Nanobody design against a methylated-DNA--protein-cysteine methyltransferase

The nanobody covers a patch of helices and loops on a methylated-DNA--protein-cysteine methyltransferase from a Saprospiraceae bacterium. This surface combines acidic side chains, exposed backbone, prolines and histidines. All structures and outcomes here are computed, so the verdicts reflect predicted interface scores and not measured affinities.

Target sequence: MQSPTYFDFISSPIGFWTVEANDSAITAIKYDKNKPHILINPSSITDRAKQQLIEYFDNERTTFDLPLNTSEYSSFYKAVWSAVEEIPYGKTSSYSQVAHHINNPKSVRAVGMANGKNPFPIIIPCHRVIGKDNSLTGYASGIKIKKWLLEHEGSIPVQKMLFE

Starting nanobody: QVQLVESGGGSVQAGGSLRLSCAASGVTGIISRMGWFRQAPGKQREFVAAIGRSGNYTYYADSVKGRFTITRDNAKNTMYLQMDSLKPEDTAVYYCNARVRVSYGTRPDYWGQGTQVTVSS

The two are predicted to dock like this:
């Protein structure tokens, strides 16, 4: 049985990010467009995650040093997330490049699924994995968040002309 | 304690070449991504190049693509940056960086002390 769940959240330019942890590690990062309706129960681990996420959104941090609980996930999911984590801030990789990186070049669709099931967005930078056509059809809110993160990191140009 | 030690910096005329090395010691986990960053006086530290654990994936800043080549020798825990066609704007302190995965969960970054590269016009 896990220790009591700790959780807190931060505000960002694109909405709110809830941090969930147990006694030893972050267990989830969750996006919500609206302020979460949660009873805050912070810990030293959630405090570290909040500080690092605030620094990331303030352009003061490009990497994270946080303990992540991946114990319940398959070795394939862990391998994909390990490869995704190697993609530098401001850079991107294709799903096929990630599949090749993990020595499983036929696994491109499975890589896409694993990337989409990432429980630690931003920290494990699934937004840095893109399709060969630079788009993935899917959830509109997910595409907008992904695009914003890429613009924030400078890997794609900021689209300012649409705001006139 | 993980330590990263850069070497190979120095002064060179524009158009010249230098080869930087970064040796890692004291590693108690797996070195995943390694990379180079640089910082000119009065400027923010900027990304130069990175290389994944397999050695098959490299990333470069646009300003250095085609001129710099990053490689890594995992048997020696050493990373290299071959810097060709150097320009005065490449003048900076170059820092090596490594992410280490130490058992379950943690992902510390380590930084070298830096090595000066000066390119005169």
């Amino acid at each position: 049985m896990q220790s009591p769940t700790y959780f807190d959240f931060i505000s960002s330019p694109i909405g709110f990010w809830t941090v969930e942890a147990n006694d030893s590690a972050i267990t989830a990062i969750k996006y919500d467009k609206n302020k979460p309706h949660i009873l805050i129960n912070p810990s030293s681990i959630t405090d570290r995650a909040k500080q690092q996420l605030i620094e990331y959104f303030d352009n003061e941090r490009t990497t994270f040093d946080l303990p992540l609980n991946t114990s319940e996930y398959s070795s394939f999911y862990k391998a994909v997330w390990s490869a995704v984590e190697e993609i530098p801030y401001g850079k991107t990789s294709s799903y096929s490049q990630v599949a090749h990186h993990i020595n499983n070049p036929k696994s491109v669709r499975a890589v896409g699924m694993a990337n989409g099931k990432n429980p630690f967005p931003i920290i494990i930078p699934c937004h840095r994995v893109i399709g060969k056509d630079n788009s993935l059809t899917g959830y509109a809110s997910g595409i907008k968040i992904k695009k914003w993160l890429l613009e924030h990191e400078g890997s794609i140009p900021v689209q300012k002309m649409l705001f006139e | 304690q993980v330590q990263l030690v850069e070497s190979g910096g120095g002064s060179v005329q524009a158009g010249g070449s230098l080869r930087l090395s970064c040796a890692a010691s004291g590693v108690t986990g797996i070195i995943s991504r390694m990379g180079w960053f640089r910082q000119a006086p009065g400027k923010q530290r900027e990304f130069v190049a990175a290389i994944g654990r397999s050695g098959n994936y490299t990333y470069y800043a646009d300003s250095v693509k085609g001129r710099f080549t990053i490689t890594r020798d995992n048997a020696k825990n050493t990373m290299y940056l071959q810097m060709d066609s150097l320009k005065p704007e490449d003048t900076a302190v170059y820092y090596c960086n490594a992410r280490v995965r130490v058992s379950y969960g943690t992902r510390p970054d380590y930084w070298g002390q830096g090595t000066q590269v000066t390119v005169s016009s």

Residues are numbered sequentially along each chain, without an antibody numbering scheme. Every replacement is in the binder, and each mutant is built on and compared with the working design, the best so far.

1. Problem: A50, in CDR2, grazes the target's P88. What does A50L do? Solution: The mutant is expected to be a much weaker binder and is dropped. It has no reliable modelled pose. Leucine may need more room than this spot offers.

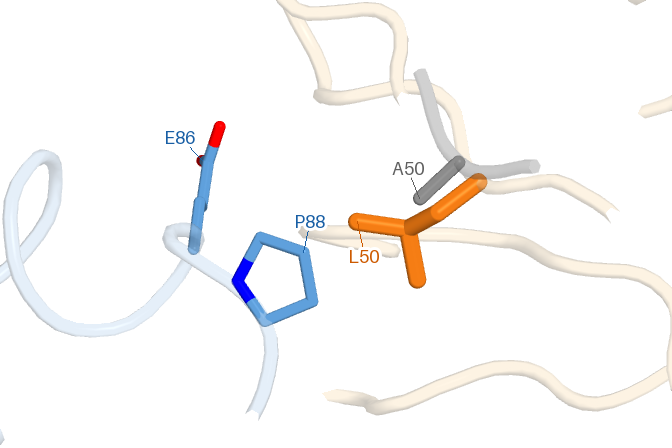
A50L beside target E86 and P88, with the old side chain gray, the new one orange and target residues blue. In every panel, a dashed line is a polar contact in that particular model; some don't hold up in repeat predictions, and the text doesn't count them.

2. Problem: S54 in CDR2 brushes target H101. In CDR3, R99 and R107 both form salt bridges with target E85 and hydrogen-bond to F64 and D65, respectively; R107 also packs against L68 and E85. How does S54N/R99M/R107L fare? Solution: It is predicted to bind far worse and is discarded. The model cannot place it with confidence. Removing both positive charges near E85 is a possible cause, though the replacements are not tested separately.

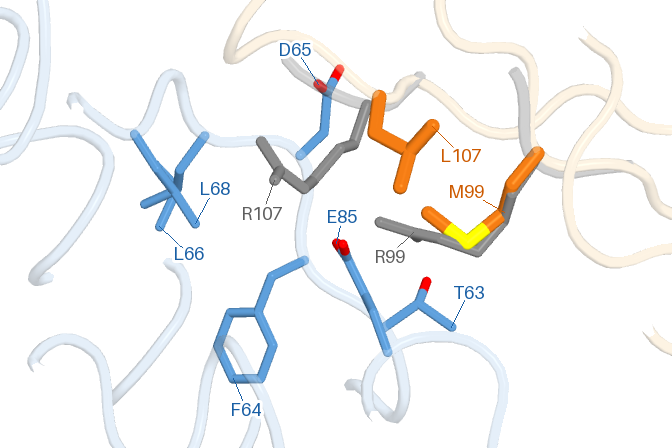
R99M and R107L overlaid on the working design's pose, with target F64, D65, L68 and E85.

3. Problem: In CDR3, Y104 rests on target S71 and hydrogen-bonds to its backbone, G105 makes a backbone hydrogen bond with L68, and P108 skims D65. What follows from Y104I/G105P/P108E? Solution: The set is predicted to impair binding severely and is not kept. No dependable pose emerges. Moving a proline and adding a negative charge near D65 could each disturb the loop.

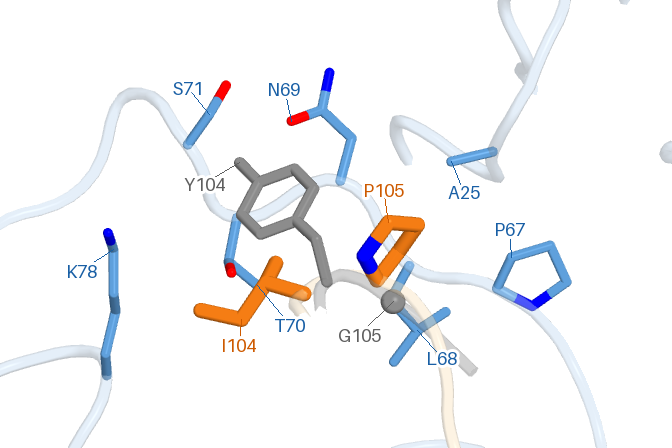
Y104I and G105P near target P67, L68 and S71.

4. Problem: G52, in CDR2, lies in light contact with target E86 and H101. What is the effect of G52F? Solution: The mutant is far inferior by the score, so glycine stays. Its position on the target is uncertain. The phenyl ring is probably too large for the gap.

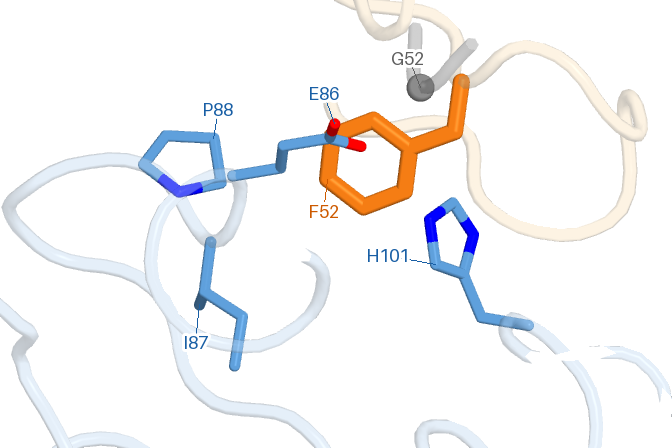
G52F with target E86, I87, P88 and H101.

5. Problem: Y57, in CDR2, packs against target Q97 and H101 and hydrogen-bonds to their backbones. How does Y57L compare? Solution: It is predicted to bind better and becomes the working design. Leucine keeps the packing without the hydrogen bonds, while binder S54 gains packing and a hydrogen bond with H101. The smaller side chain may let CDR2 settle closer to the helix.

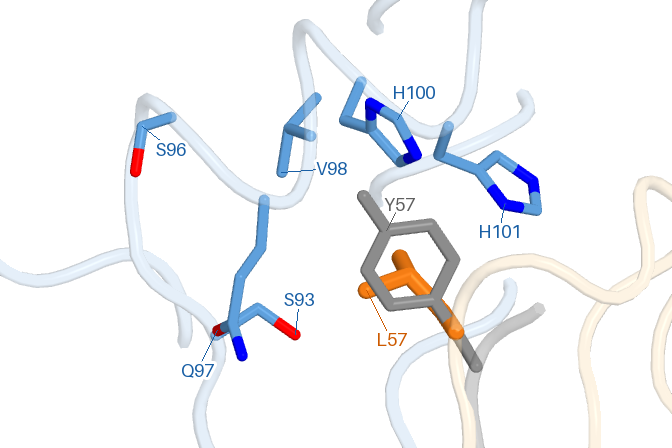
Y57L next to target Q97, H100 and H101.

6. Problem: In the working design, T106 of CDR3 hydrogen-bonds to target D65 and packs against D65 and P67. What does T106K bring? Solution: This mutant is expected to be a weaker binder and is set aside. Lysine only grazes D65, forming no salt bridge despite the opposite charges. The short threonine seems to fit this loop more closely.

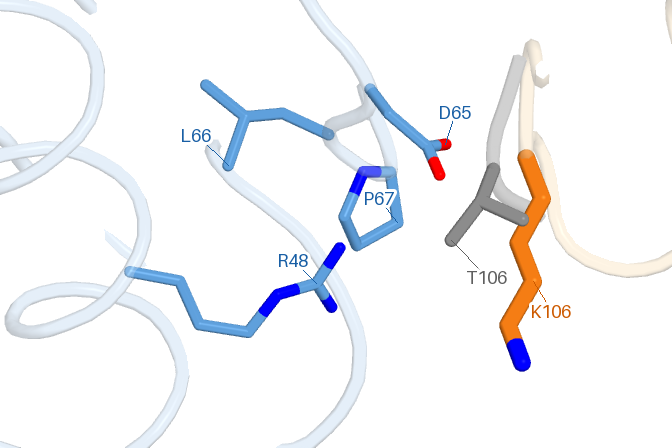
T106K near target R48, D65 and P67.

7. Problem: Y59, in CDR2, lies against target I87, P88 and K91 and hydrogen-bonds to S93. What happens with Y59I? Solution: The replacement is predicted to be very harmful, and tyrosine is retained. No trustworthy pose is found. Isoleucine has neither the broad ring nor the hydroxyl, and the site probably uses both.

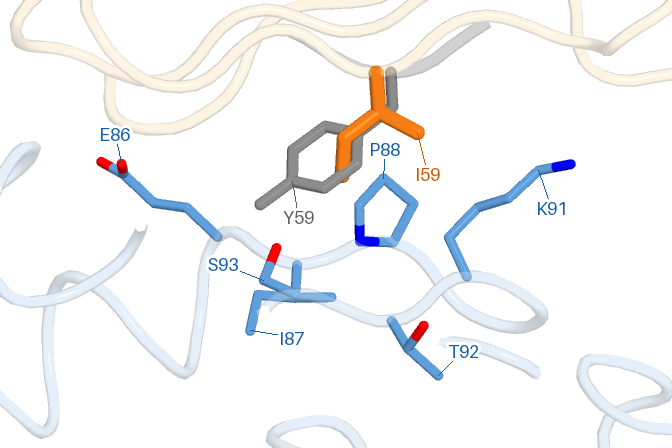
Y59I with target I87, P88, K91 and S93.

8. Problem: G105 now lightly touches target L66, P67 and L68. What does G105P do alone? Solution: It is predicted to bind much worse and is dropped. Proline packs on P67, and target K91 gains a salt bridge with binder D62 but also a like-charged neighbor in K65. Binder R33 loses its bond to the E86 backbone and its packing on P88, and S54 stops packing on H101. Replacing the flexible glycine may shift the whole binder.

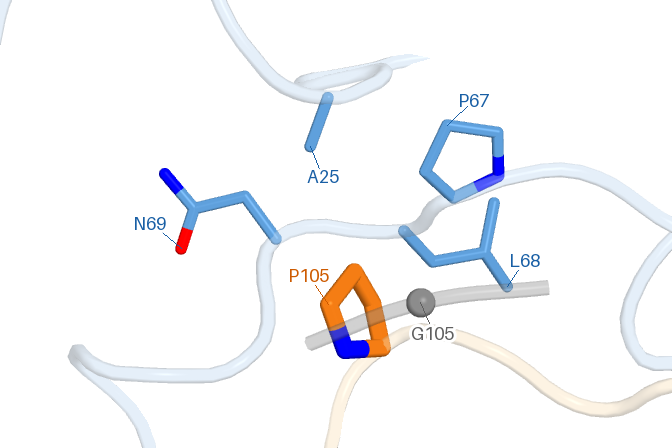
G105P beside target P67, L68 and N69.

9. Problem: G52 still makes only faint contact with target E86 and H101. How does G52V fare? Solution: The mutant is expected to be a much stronger binder and takes over as the working design. Valine packs against both residues, and binder R33 gains a hydrogen bond from its backbone to E86, although S54 loses its packing on H101. Valine apparently fills a gap too small for phenylalanine.

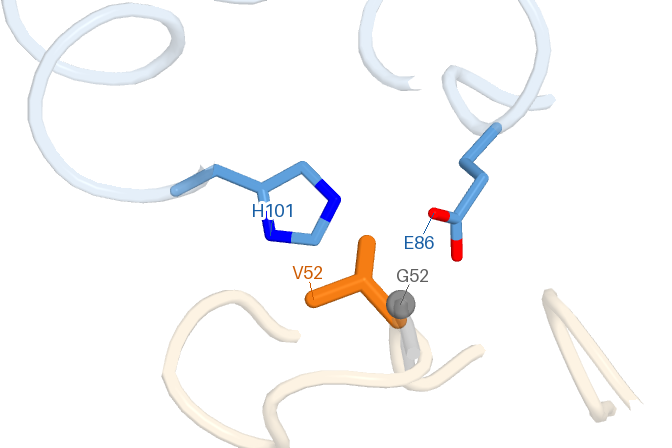
G52V with target E86 and H101.

10. Problem: R33, in CDR1, hydrogen-bonds to target E86 and packs on E86 and P88. V52 packs on E86 and H101, and L57 on Q97. What comes of R33L/V52D/L57A? Solution: The combination is far inferior by the score and is discarded. It has no convincing pose. An aspartate beside E86, the loss of arginine's hydrogen bonding and reduced packing at position 57 could all contribute.

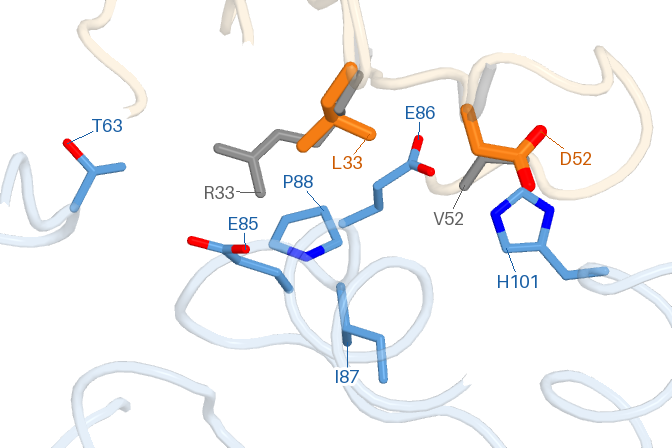
R33L and V52D overlaid on the working design's pose, with target E86, P88 and H101.

11. Problem: P108, in CDR3, just reaches target D65. What does P108L change? Solution: It is predicted to impair binding greatly, so proline stays. The model gives no firm placement. So light a contact does not explain the result; proline may instead hold CDR3 in shape.

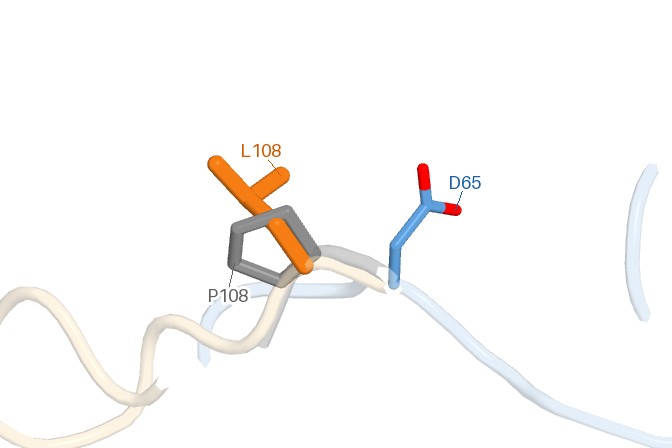
P108L near target D65.

12. Problem: N56, in CDR2, packs on target H100 and hydrogen-bonds to its backbone. How does N56R compare? Solution: The replacement is predicted to be harmless, with no clear gain, and is not adopted. Arginine spreads over H100, H101 and N103 but lacks the hydrogen bond, perhaps an even trade.

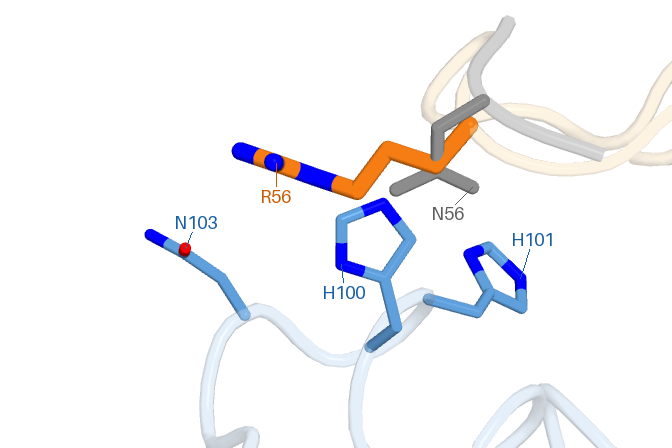
N56R with target H100, H101 and N103.

13. Problem: N56 still contacts target H100, and Y104 now has no consistent partner. R107 bonds to D65 through its backbone, packs on L68 and E85, and forms a salt bridge with E85. What does N56R/Y104G/R107T do? Solution: It is predicted to improve binding, and all three replacements enter the working design. R56 packs on H100, H101 and N103 and bonds to the H101 backbone. G104 brushes P67, while T107 grazes F64, D65 and E85. Binder R99 gains packing on T63, and T106 on L66 and P67, though S32 loses its packing on E86. Since N56R alone is neutral, the smaller CDR3 side chains probably contribute, perhaps by letting the loop reseat.

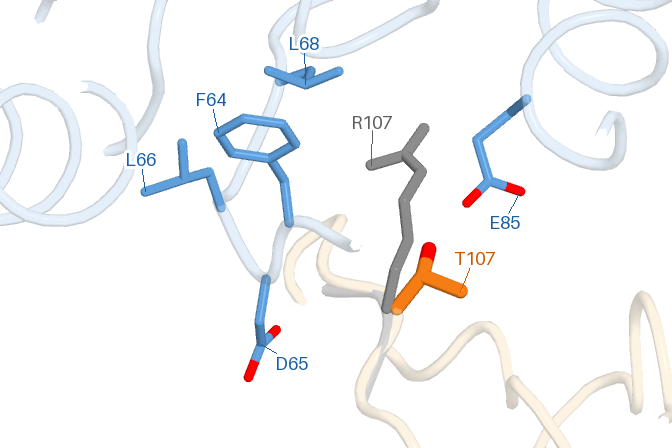
R107T near target F64, D65, L68 and E85.

14. Problem: S32, in CDR1, now hydrogen-bonds to target E86. What is the effect of S32G? Solution: The mutant is inferior by the score and is not kept. Glycine hardly touches E86, and binder R33 loses the bond from its own backbone to that residue. Binder R53 gains a salt bridge with E86 and a hydrogen bond to S82, which apparently do not make up for the lost hydroxyl.

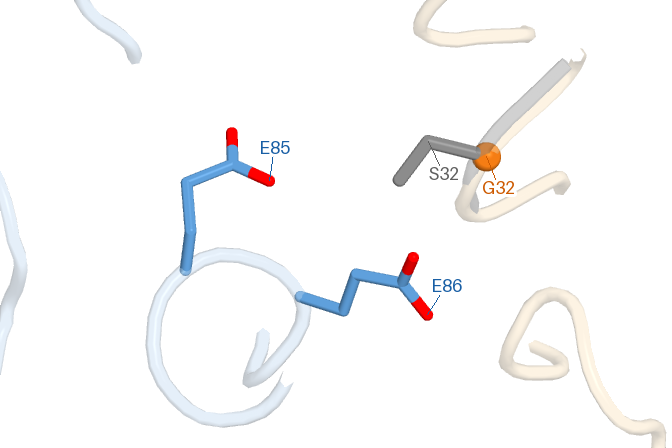
S32G beside target E85 and E86.

15. Problem: S54 hydrogen-bonds to target H101. R99 packs on T63, bonds to the F64 backbone and pairs with E85, while R101 of CDR3 skims S82. How does S54H/R99L/R101K fare? Solution: It is predicted to bind about as well, and the working design stands. H54 has no lasting contact and L99 only grazes T63 and E85, but K101 forms a salt bridge with E85. New hydrogen bonds join binder R56 to target H100, G105 to L68, and T107 to E85. These gains may offset the losses.

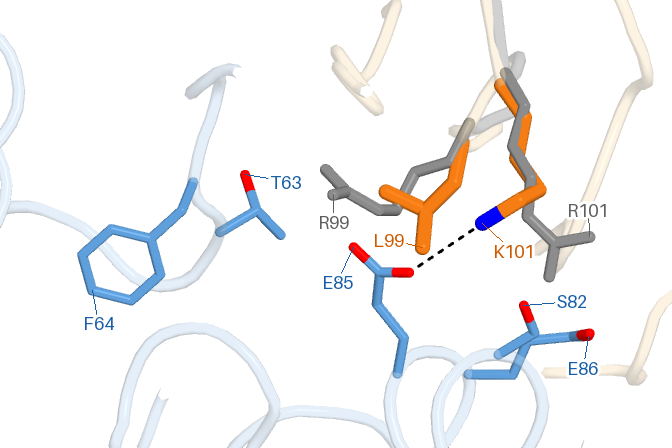
R99L and R101K with target T63, F64, S82 and E85.

16. Problem: R33 hydrogen-bonds to target E86 and packs on E86 and P88. R56 contacts H100, H101 and N103, and G105 brushes L66, P67 and L68. What follows from R33Y/R56E/G105I? Solution: The mutant is expected to be a far weaker binder and is dropped. Y33 keeps the packing without the hydrogen bonds, E56 scarcely reaches H100 and H101, and I105 lies against target T70, W81, E85 and I124. Binder S32 gains packing on E86, and T106 a bond to the L66 backbone. Lost hydrogen bonds and a displaced CDR3 are plausible causes, but no single replacement can be blamed.

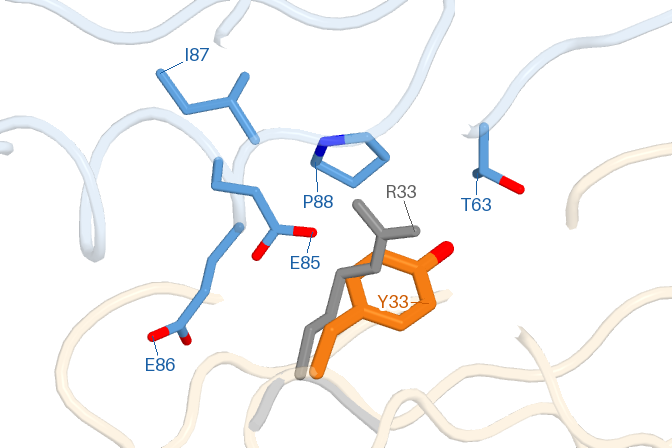
R33Y near target E85, E86, I87 and P88.

The best design overall is mutant 13, carrying G52V/N56R/Y57L/Y104G/R107T. It is predicted to bind far better than the starting nanobody, with a confidently modelled interface.

Final sequence: QVQLVESGGGSVQAGGSLRLSCAASGVTGIISRMGWFRQAPGKQREFVAAIVRSGRLTYYADSVKGRFTITRDNAKNTMYLQMDSLKPEDTAVYYCNARVRVSGGTTPDYWGQGTQVTVSS

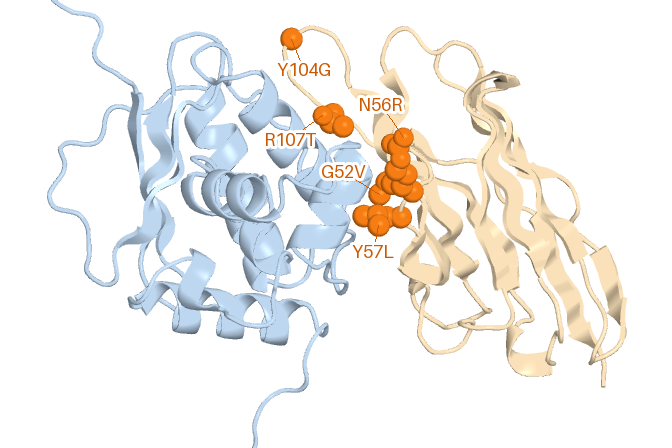
The final complex, with the target pale blue, the binder pale orange and side chains that differ from the start as orange spheres.

The predictions favor a binder that surrounds target E86 with hydrogen bonds from S32, R33 and the R53 backbone. They favor modest aliphatic side chains against H101: valine at binder position 52 and leucine at 57, with either asparagine or arginine at 56. Tyrosine at 59, alongside framework F47, covers target P88 and K91. Target E85 appears to want a positive partner, supplied by R99 or, in one combination, K101. Along the target loop from T63 to L68, the favored CDR3 keeps G105, T106 and P108, with smaller residues at 104 and 107 supported only as part of a set. The changes to avoid, by these predictions, are bulk at 50, an aromatic ring at 52, loss of the serine at 32 or tyrosine at 59, proline at 105, lysine at 106 and leucine at 108.